# A minibinder against the Fictibacillus DUF3993 protein

A loop tyrosine stands out at this site on the DUF3993 domain-containing protein from Fictibacillus: side chains from several helices of the starting minibinder gather around it. The rest of the site is also mostly loop.

Target sequence: MRYYATSFLIVMLAIFASPSPLTESSVMKETSFAEQSAQAEEVSLTKAKALQLSQEFINKLQTKTDSQYRVKDYSSKSELIKDVRHVASKQMASDYVNGLFEEKKGKLYVVPTDLPPWVEKGQNFELKKLSESSYHLVQHNKSDLYGEYSITLGFEKVNSHWVITFASIS

Starting binder, 77 residues: QRLTLKEIVRKIPEIIEEAGGGAPEEIRAFFAELSAEQLKSLIRFFRRRSHNSVDEKDRELFEELARMARDALKAKQ

Co-folded model of the target and the binder:
Amino acid sequence: MRYYATSFLIVMLAIFASPSPLTESSVMKETSFAEQSAQAEEVSLTKAKALQLSQEFINKLQTKTDSQYRVKDYSSKSELIKDVRHVASKQMASDYVNGLFEEKKGKLYVVPTDLPPWVEKGQNFELKKLSESSYHLVQHNKSDLYGEYSITLGFEKVNSHWVITFASIS
Amino acid sequence: QRLTLKEIVRKIPEIIEEAGGGAPEEIRAFFAELSAEQLKSLIRFFRRRSHNSVDEKDRELFEELARMARDALKAKQ
């Protein structure tokens, strides 16, 4: 198997695309501007945010281990899935954690398996809007170790923030 | 069809144990038998483990294994 084909997911969207209402005090205004600016950035998905989420996802899966591949910072798949869910749907986080890790006797281990090719920083990509709550990132890459590949990431808006819901590599 | 990455990685400690420790020539011979695709997977895995090892000696070991796999890959190209 040279790459992962991720499962197709049915994603139930909870769409909240509004900044927090805040009072009009001038001190609260600076705080509410920063808070509203953060929520305004999350109302629509930017290329910078999509790239940030893509990199956070793969970095969370690169866990620190000892020489026996025991994960240092997590003792269970559930703990790791909970952390990955900050940037991905439950199904997406579960699929990747189940494919890359195994739990034995209350300890978490990295399985020696090939990590799929991913979105590369510094390479161009398209961010396609499907709706106010759904985007696709599409990147076409060539690398020495992976050859030529295309990756599509699906993003959905959940409770005023964006998460990755699937990855498709071809 | 072929050895999976998991099976390849498991064989390395076995080779070292059978050689009585320090088995670079035996590991090179094993890597020479692998396909280019298996070697690419191995390079990716060892580089990732090197970056994510808590112990410096483990980081150095995984870097060396990655270099040996890279050398074997170059020999096939």

The structures and binding effects described here are plausible, but all are computed predictions and none is a measurement. Each trial makes a substitution in the template, meaning the best design so far.

## Helix 4 and the edges of the site

Trial 1 makes p.Asp58Gln in binder helix 4, where the aspartate rests against target Ser67 and hydrogen-bonds to its backbone. The modelled interaction gets much weaker. Glutamine still touches Ser67, but the hydrogen bond is gone, the binder shifts, and its Arg49 leaves target Val110. A short carboxylate probably suits this backbone better than a longer, neutral amide.

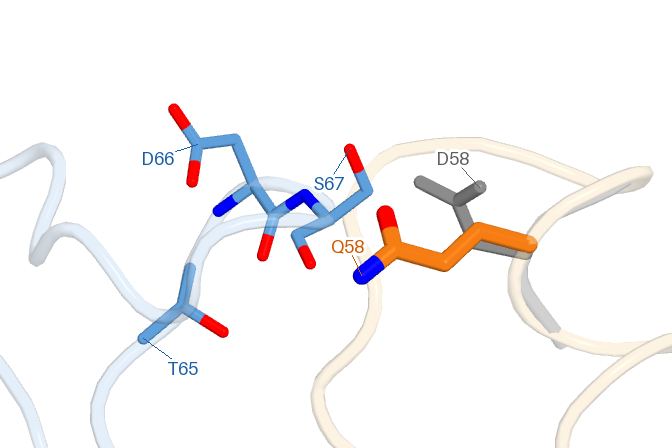
The p.Asp58Gln site with target Thr65, Asp66 and Ser67, the old binder overlaid on the new pose (old side chain gray, new one orange, target residues blue). Only one of the repeated predictions is pictured each time, with dashes for its possible hydrogen bonds; the description keeps to bonds found in a majority of the models.

Trial 2, p.Arg70Lys, replaces an arginine farther along helix 4 that only grazes target Leu145. Predicted binding is essentially unchanged, and the template stays. Lysine makes no lasting target contact, while a shift in pose brings binder Lys6 against target Pro112. Exchanging one positive side chain for another seems to matter little at so marginal a contact.

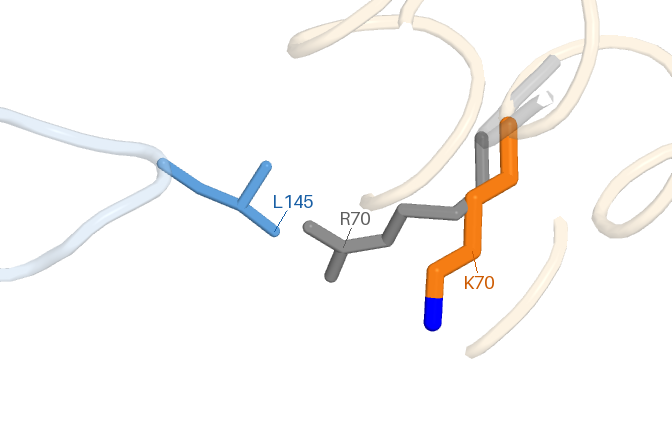
The p.Arg70Lys substitution beside target Leu145.

## Helix 3 and the loop that follows it

In trial 3, p.Phe45Trp enlarges a helix 3 ring that lies against target Tyr69 and Pro112. The variant is predicted to bind more tightly and becomes the template. Tryptophan keeps those partners and also reaches target Val110 and Val111. As the pose adjusts, binder Asn52 gains a hydrogen bond to target Gln62, binder Lys6 loses its salt bridge to target Glu102, and binder Arg49 leaves Val110. Broader coverage of this hydrophobic patch by the indole probably outweighs the losses.

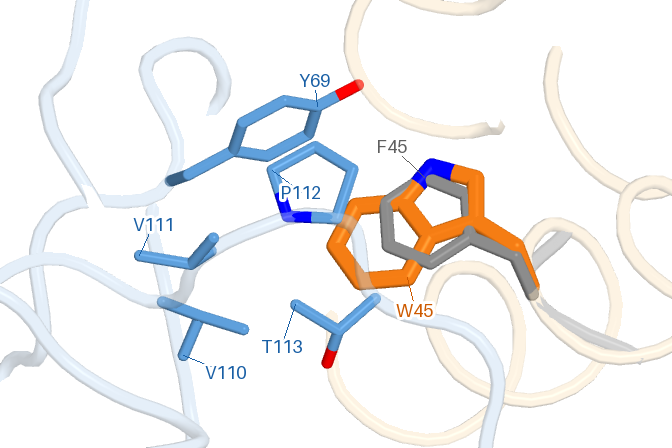
The p.Phe45Trp site with target Tyr69 and Val110 through Thr113, the old binder overlaid on the new pose.

Trial 4 tests p.Val54Gly in the binder loop, where valine sits against target Lys64 and Thr65 and forms a main-chain hydrogen bond with the Thr65 backbone. The modelled interface deteriorates sharply. Glycine merely brushes Thr65 in an altered pose, although binder Lys6 regains its salt bridge to target Glu102. Removing the side chain likely costs both packing and the stiffness that keeps the backbones paired.

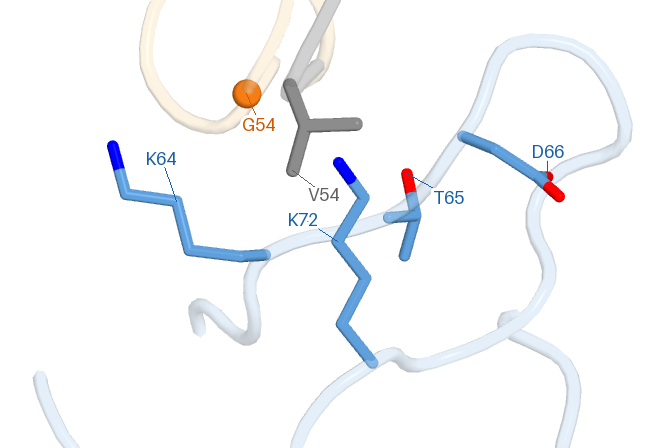
The p.Val54Gly substitution near target Lys64, Thr65, Asp66 and Lys72.

Trial 5, p.Phe46His, changes a helix 3 residue with no persistent target contact. This is expected to hurt binding. Histidine also stays clear of the target, so direct contacts do not explain the result. The pose does move, and phenylalanine may be supporting the binder's own fold.

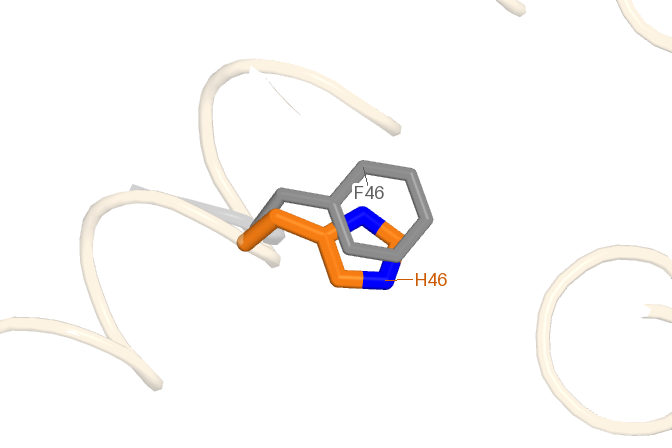
The p.Phe46His substitution, with no target residue close enough to draw.

## Around target Pro112, Leu145 and Thr65

Trial 6 introduces p.Lys6Phe in helix 1, where the template's lysine lightly touches target Pro112. The modelled interaction is about as strong as before, and the substitution is not kept. Phenylalanine settles against Pro112, but binder Val9 loses contact with target Tyr69. The gain and loss may cancel.

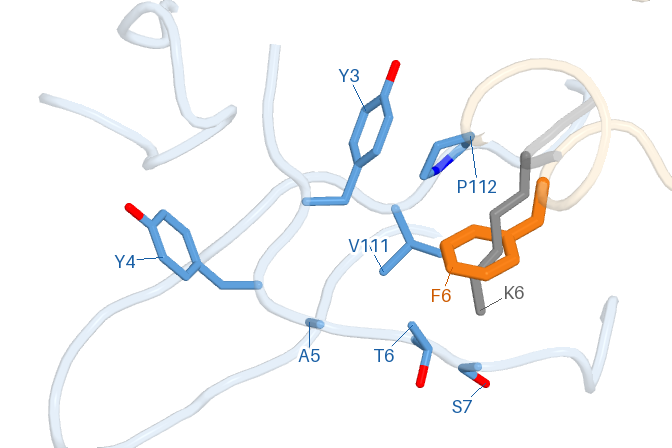
The p.Lys6Phe substitution with target Tyr3 through Ser7, Val111 and Pro112.

Trial 7 makes p.Arg44Trp in helix 3. The arginine forms a salt bridge with target Asp114, hydrogen-bonds to the backbone of target Leu145, and lies along Leu145 and its neighbor Tyr146. The variant is predicted to bind far more weakly. Tryptophan retains only the packing against Leu145, which binder Lys40 and Ile43 no longer reach. In the shifted pose, binder Lys6, Asn52 and Val54 pick up contacts with target Pro112, Lys64 and Lys72, respectively. The lost polar bonds may contribute, but the size of the drop could owe more to accommodating a bulky indole.

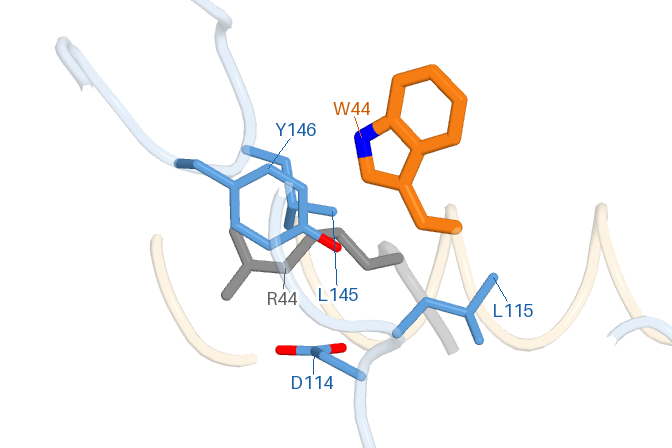
The p.Arg44Trp substitution among target Asp114, Leu115, Leu145 and Tyr146.

In trial 8, p.Ser53Asn lengthens a binder loop residue that skims target Thr65. The modelled interaction gets weaker. Asparagine makes a new hydrogen bond to target Ser67, but the binder moves, losing the backbone hydrogen bond between its His51 and target Lys64 and the bond between its Asn52 and target Gln62. The new bond apparently comes at the expense of the neighbors' alignment.

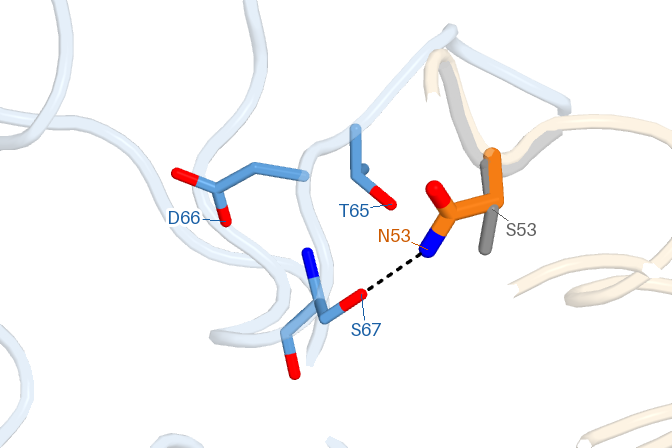
The p.Ser53Asn site with target Thr65, Asp66 and Ser67, the old binder overlaid on the new pose.

Trial 9, p.Arg44Tyr, returns to the arginine that engages target Asp114, Leu145 and Tyr146. Predicted binding holds roughly level, and the template keeps arginine. Like tryptophan, tyrosine contacts only Leu145, and binder Lys40 and Ile43 withdraw from that residue. The shifted binder also loses the bond from its Asn52 to target Gln62. However, its Lys6 meets target Pro112 and forms a salt bridge with target Glu102, and its Val54 reaches target Lys72. The Asp114 salt bridge thus appears replaceable, perhaps because the smaller ring permits a pose with compensating contacts.

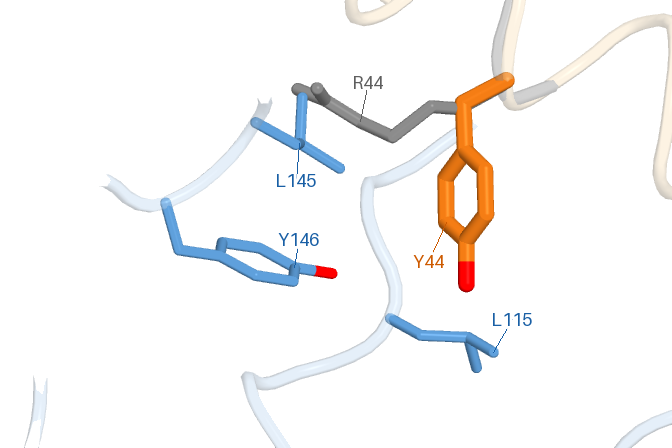
The p.Arg44Tyr site with target Leu115, Leu145 and Tyr146, the old binder overlaid on the new pose.

## The side chains facing target Tyr69

Trial 10 applies p.Trp45Lys to the helix 3 indole covering target Tyr69, Val110, Val111 and Pro112. The modelled interface deteriorates severely. The binder can no longer be placed reliably, so no new contacts can be described. A flexible, charged side chain is presumably a poor match for this largely nonpolar patch.

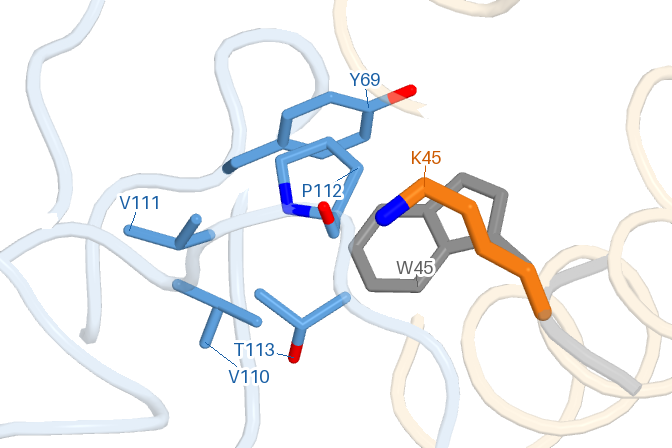
The p.Trp45Lys variant overlaid on the earlier design's pose, with target Tyr69 and Val110 through Thr113.

Trial 11 applies p.Phe62Asn to a helix 4 ring that also leans on target Tyr69. The modelled interaction gets stronger, and this variant becomes the template, retaining binder Trp45. Asparagine has no stable target contact. In the adjusted pose, binder Arg49 gains a hydrogen bond to the backbone of target Asp66, while binder His51 loses its backbone bond to target Lys64. Removing the ring may let the binder settle better against this loop, though the contacts alone do not establish why.

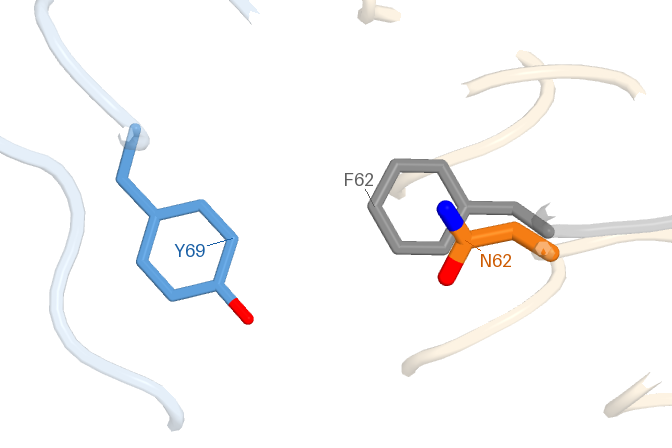
The p.Phe62Asn substitution beside target Tyr69.

Trial 12, p.Trp45Phe, restores the original ring where tryptophan spans target Tyr69, Val110, Val111 and Pro112. The reversion is predicted to bind more weakly. Phenylalanine keeps Tyr69 and Pro112 but misses the valines, and binder Leu5 loses contact with target Asp114. This supports the inference that the indole's reach matters, with either phenylalanine or asparagine at binder position 62.

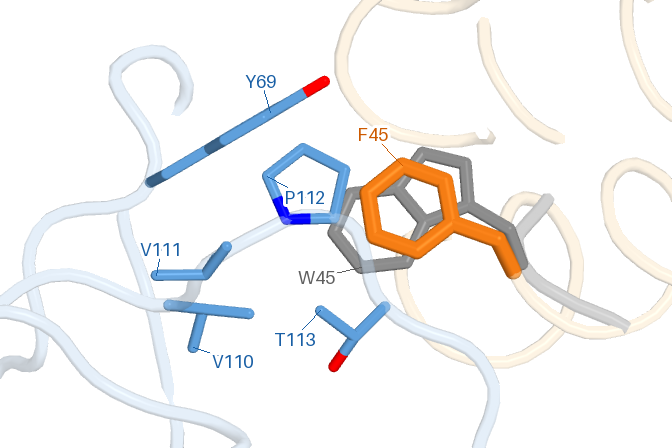
The p.Trp45Phe substitution with target Tyr69 and Val110 through Thr113.

## Helix 1 along target Pro112 to Asp114

Trial 13 makes p.Leu5Asp, replacing a leucine that lies across target Pro112, Thr113 and Asp114. The substitution is expected to hurt binding badly. The new carboxylate sits close to that of Asp114, so charge repulsion probably compounds the loss of leucine's packing.

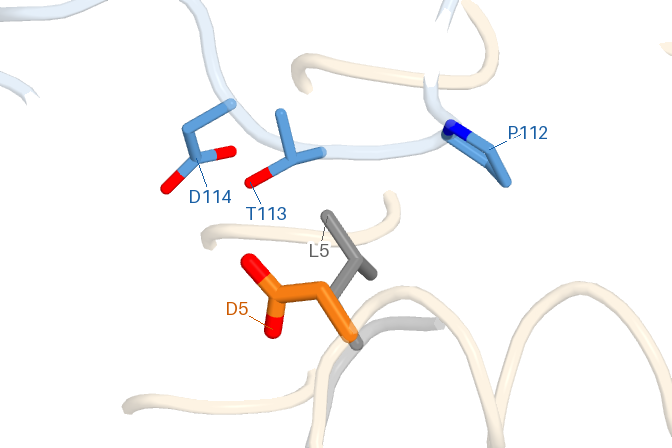
The p.Leu5Asp substitution facing target Pro112, Thr113 and Asp114.

A helical turn away, trial 14 tests p.Val9Tyr at a valine touching target Pro112. The modelled interface deteriorates. Tyrosine contacts both Pro112 and target Thr113, while binder Leu5 loses target Asp114. The large ring may crowd the leucine, offsetting its own added reach.

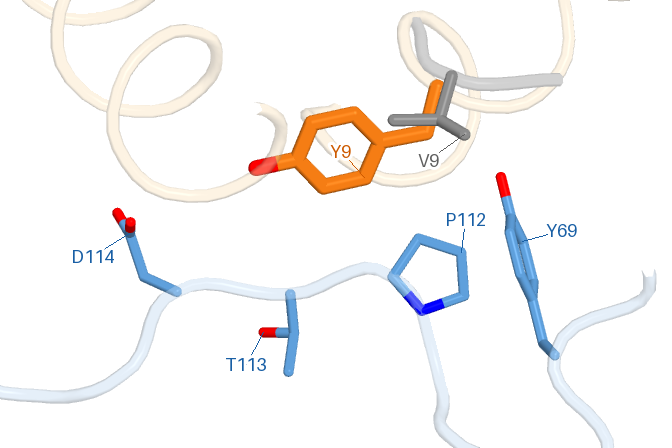
The p.Val9Tyr substitution with target Tyr69, Pro112, Thr113 and Asp114.

## Beside target Thr65, Tyr69 and Asp114

Trial 15, p.Val54Lys, revisits the loop valine that rests on target Lys64 and Thr65 and pairs with the Thr65 backbone. The variant is predicted to bind more weakly. Lysine preserves these contacts and adds target Lys72, and binder His51 recovers its backbone bond to Lys64. Lost contacts therefore offer no explanation. A positive charge near the target's lysines, or the loss of valine's rigid branching, may be responsible.

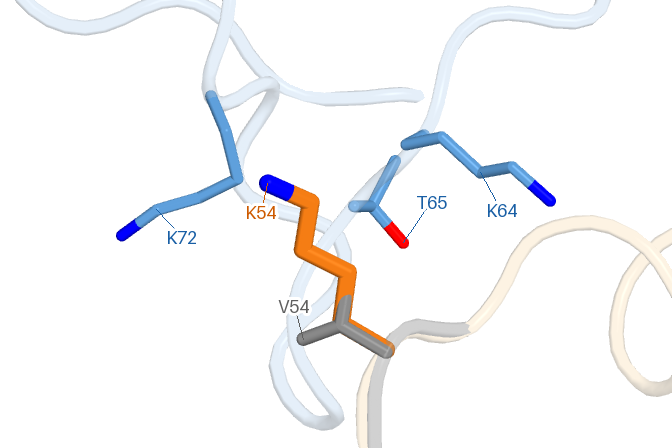
The p.Val54Lys site with target Lys64, Thr65 and Lys72, the old binder overlaid on the new pose.

In trial 16, p.Pro13Leu replaces a helix 1 proline that has no regular contact with the target. The modelled interaction hardly changes, and proline stays. Leucine just brushes target Tyr69, probably too lightly to matter, and its greater helical propensity brings no evident benefit.

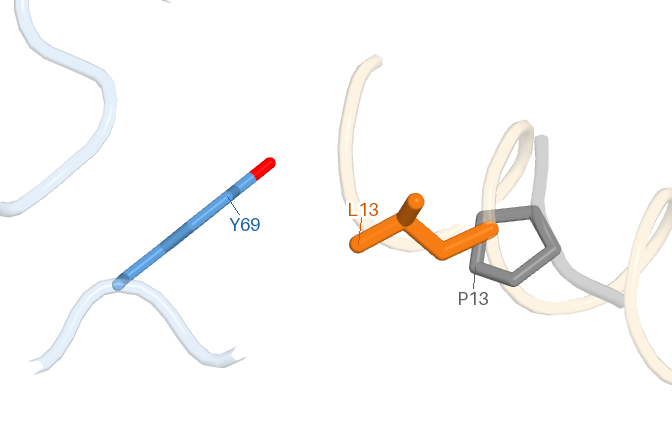
The p.Pro13Leu substitution near target Tyr69.

Trial 17, p.Ser41Ala, removes a helix 3 hydroxyl that hydrogen-bonds to target Asp114. The expected effect is about neutral, so the template retains serine. Alanine still sits against Asp114. The hydrogen bond may contribute little overall, as often happens when water can substitute.

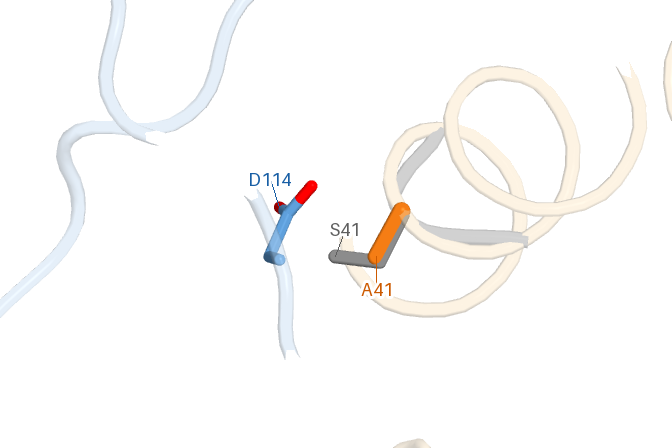
The p.Ser41Ala site with target Asp114, the old binder overlaid on the new pose.

## The whole interface

The best design is the template from trial 11, carrying p.Phe45Trp and p.Phe62Asn. It is predicted to bind much more tightly than the starting binder, and its interface is modelled with confidence.

Final binder sequence: QRLTLKEIVRKIPEIIEEAGGGAPEEIRAFFAELSAEQLKSLIRWFRRRSHNSVDEKDRELNEELARMARDALKAKQ

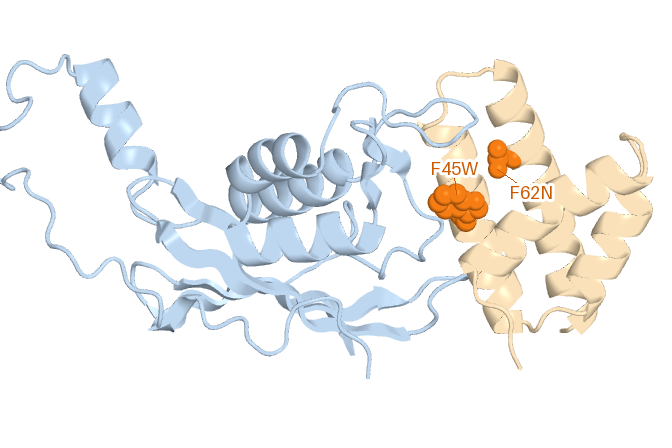
The final complex, with the target pale blue, the binder pale orange and the side chains that differ from the start as orange spheres.

The predictions favor a broad aromatic side chain at binder position 45, covering target Tyr69 and Val110 through Pro112. Tryptophan does better than phenylalanine, and lysine does very poorly. At binder position 62, asparagine is preferred even though it gives up a contact with Tyr69. Helix 1 is best served by aliphatic Leu5 and compact Val9, avoiding negative charge at the former and a large ring at the latter.

Along the target loop from Gln62 to Ser67, the models favor branched Val54, small Ser53 and acidic Asp58 in the binder, although Asp58 shows only packing in the final pose. Binder Arg44 ties together target Asp114 and Leu145, with tyrosine tolerated there and tryptophan strongly disfavored. Binder Arg48, Arg49 and Asn52 bond to the target backbone, but their importance is untested.

The substitutions tried at binder positions 6, 13, 41 and 70 make little predicted difference, whereas binder Phe46 is worth keeping despite lacking a stable target contact. Added contacts alone are a poor guide: the longer side chains tried at binder positions 9, 53 and 54 each reach a new target residue, yet each weakens the modelled interaction.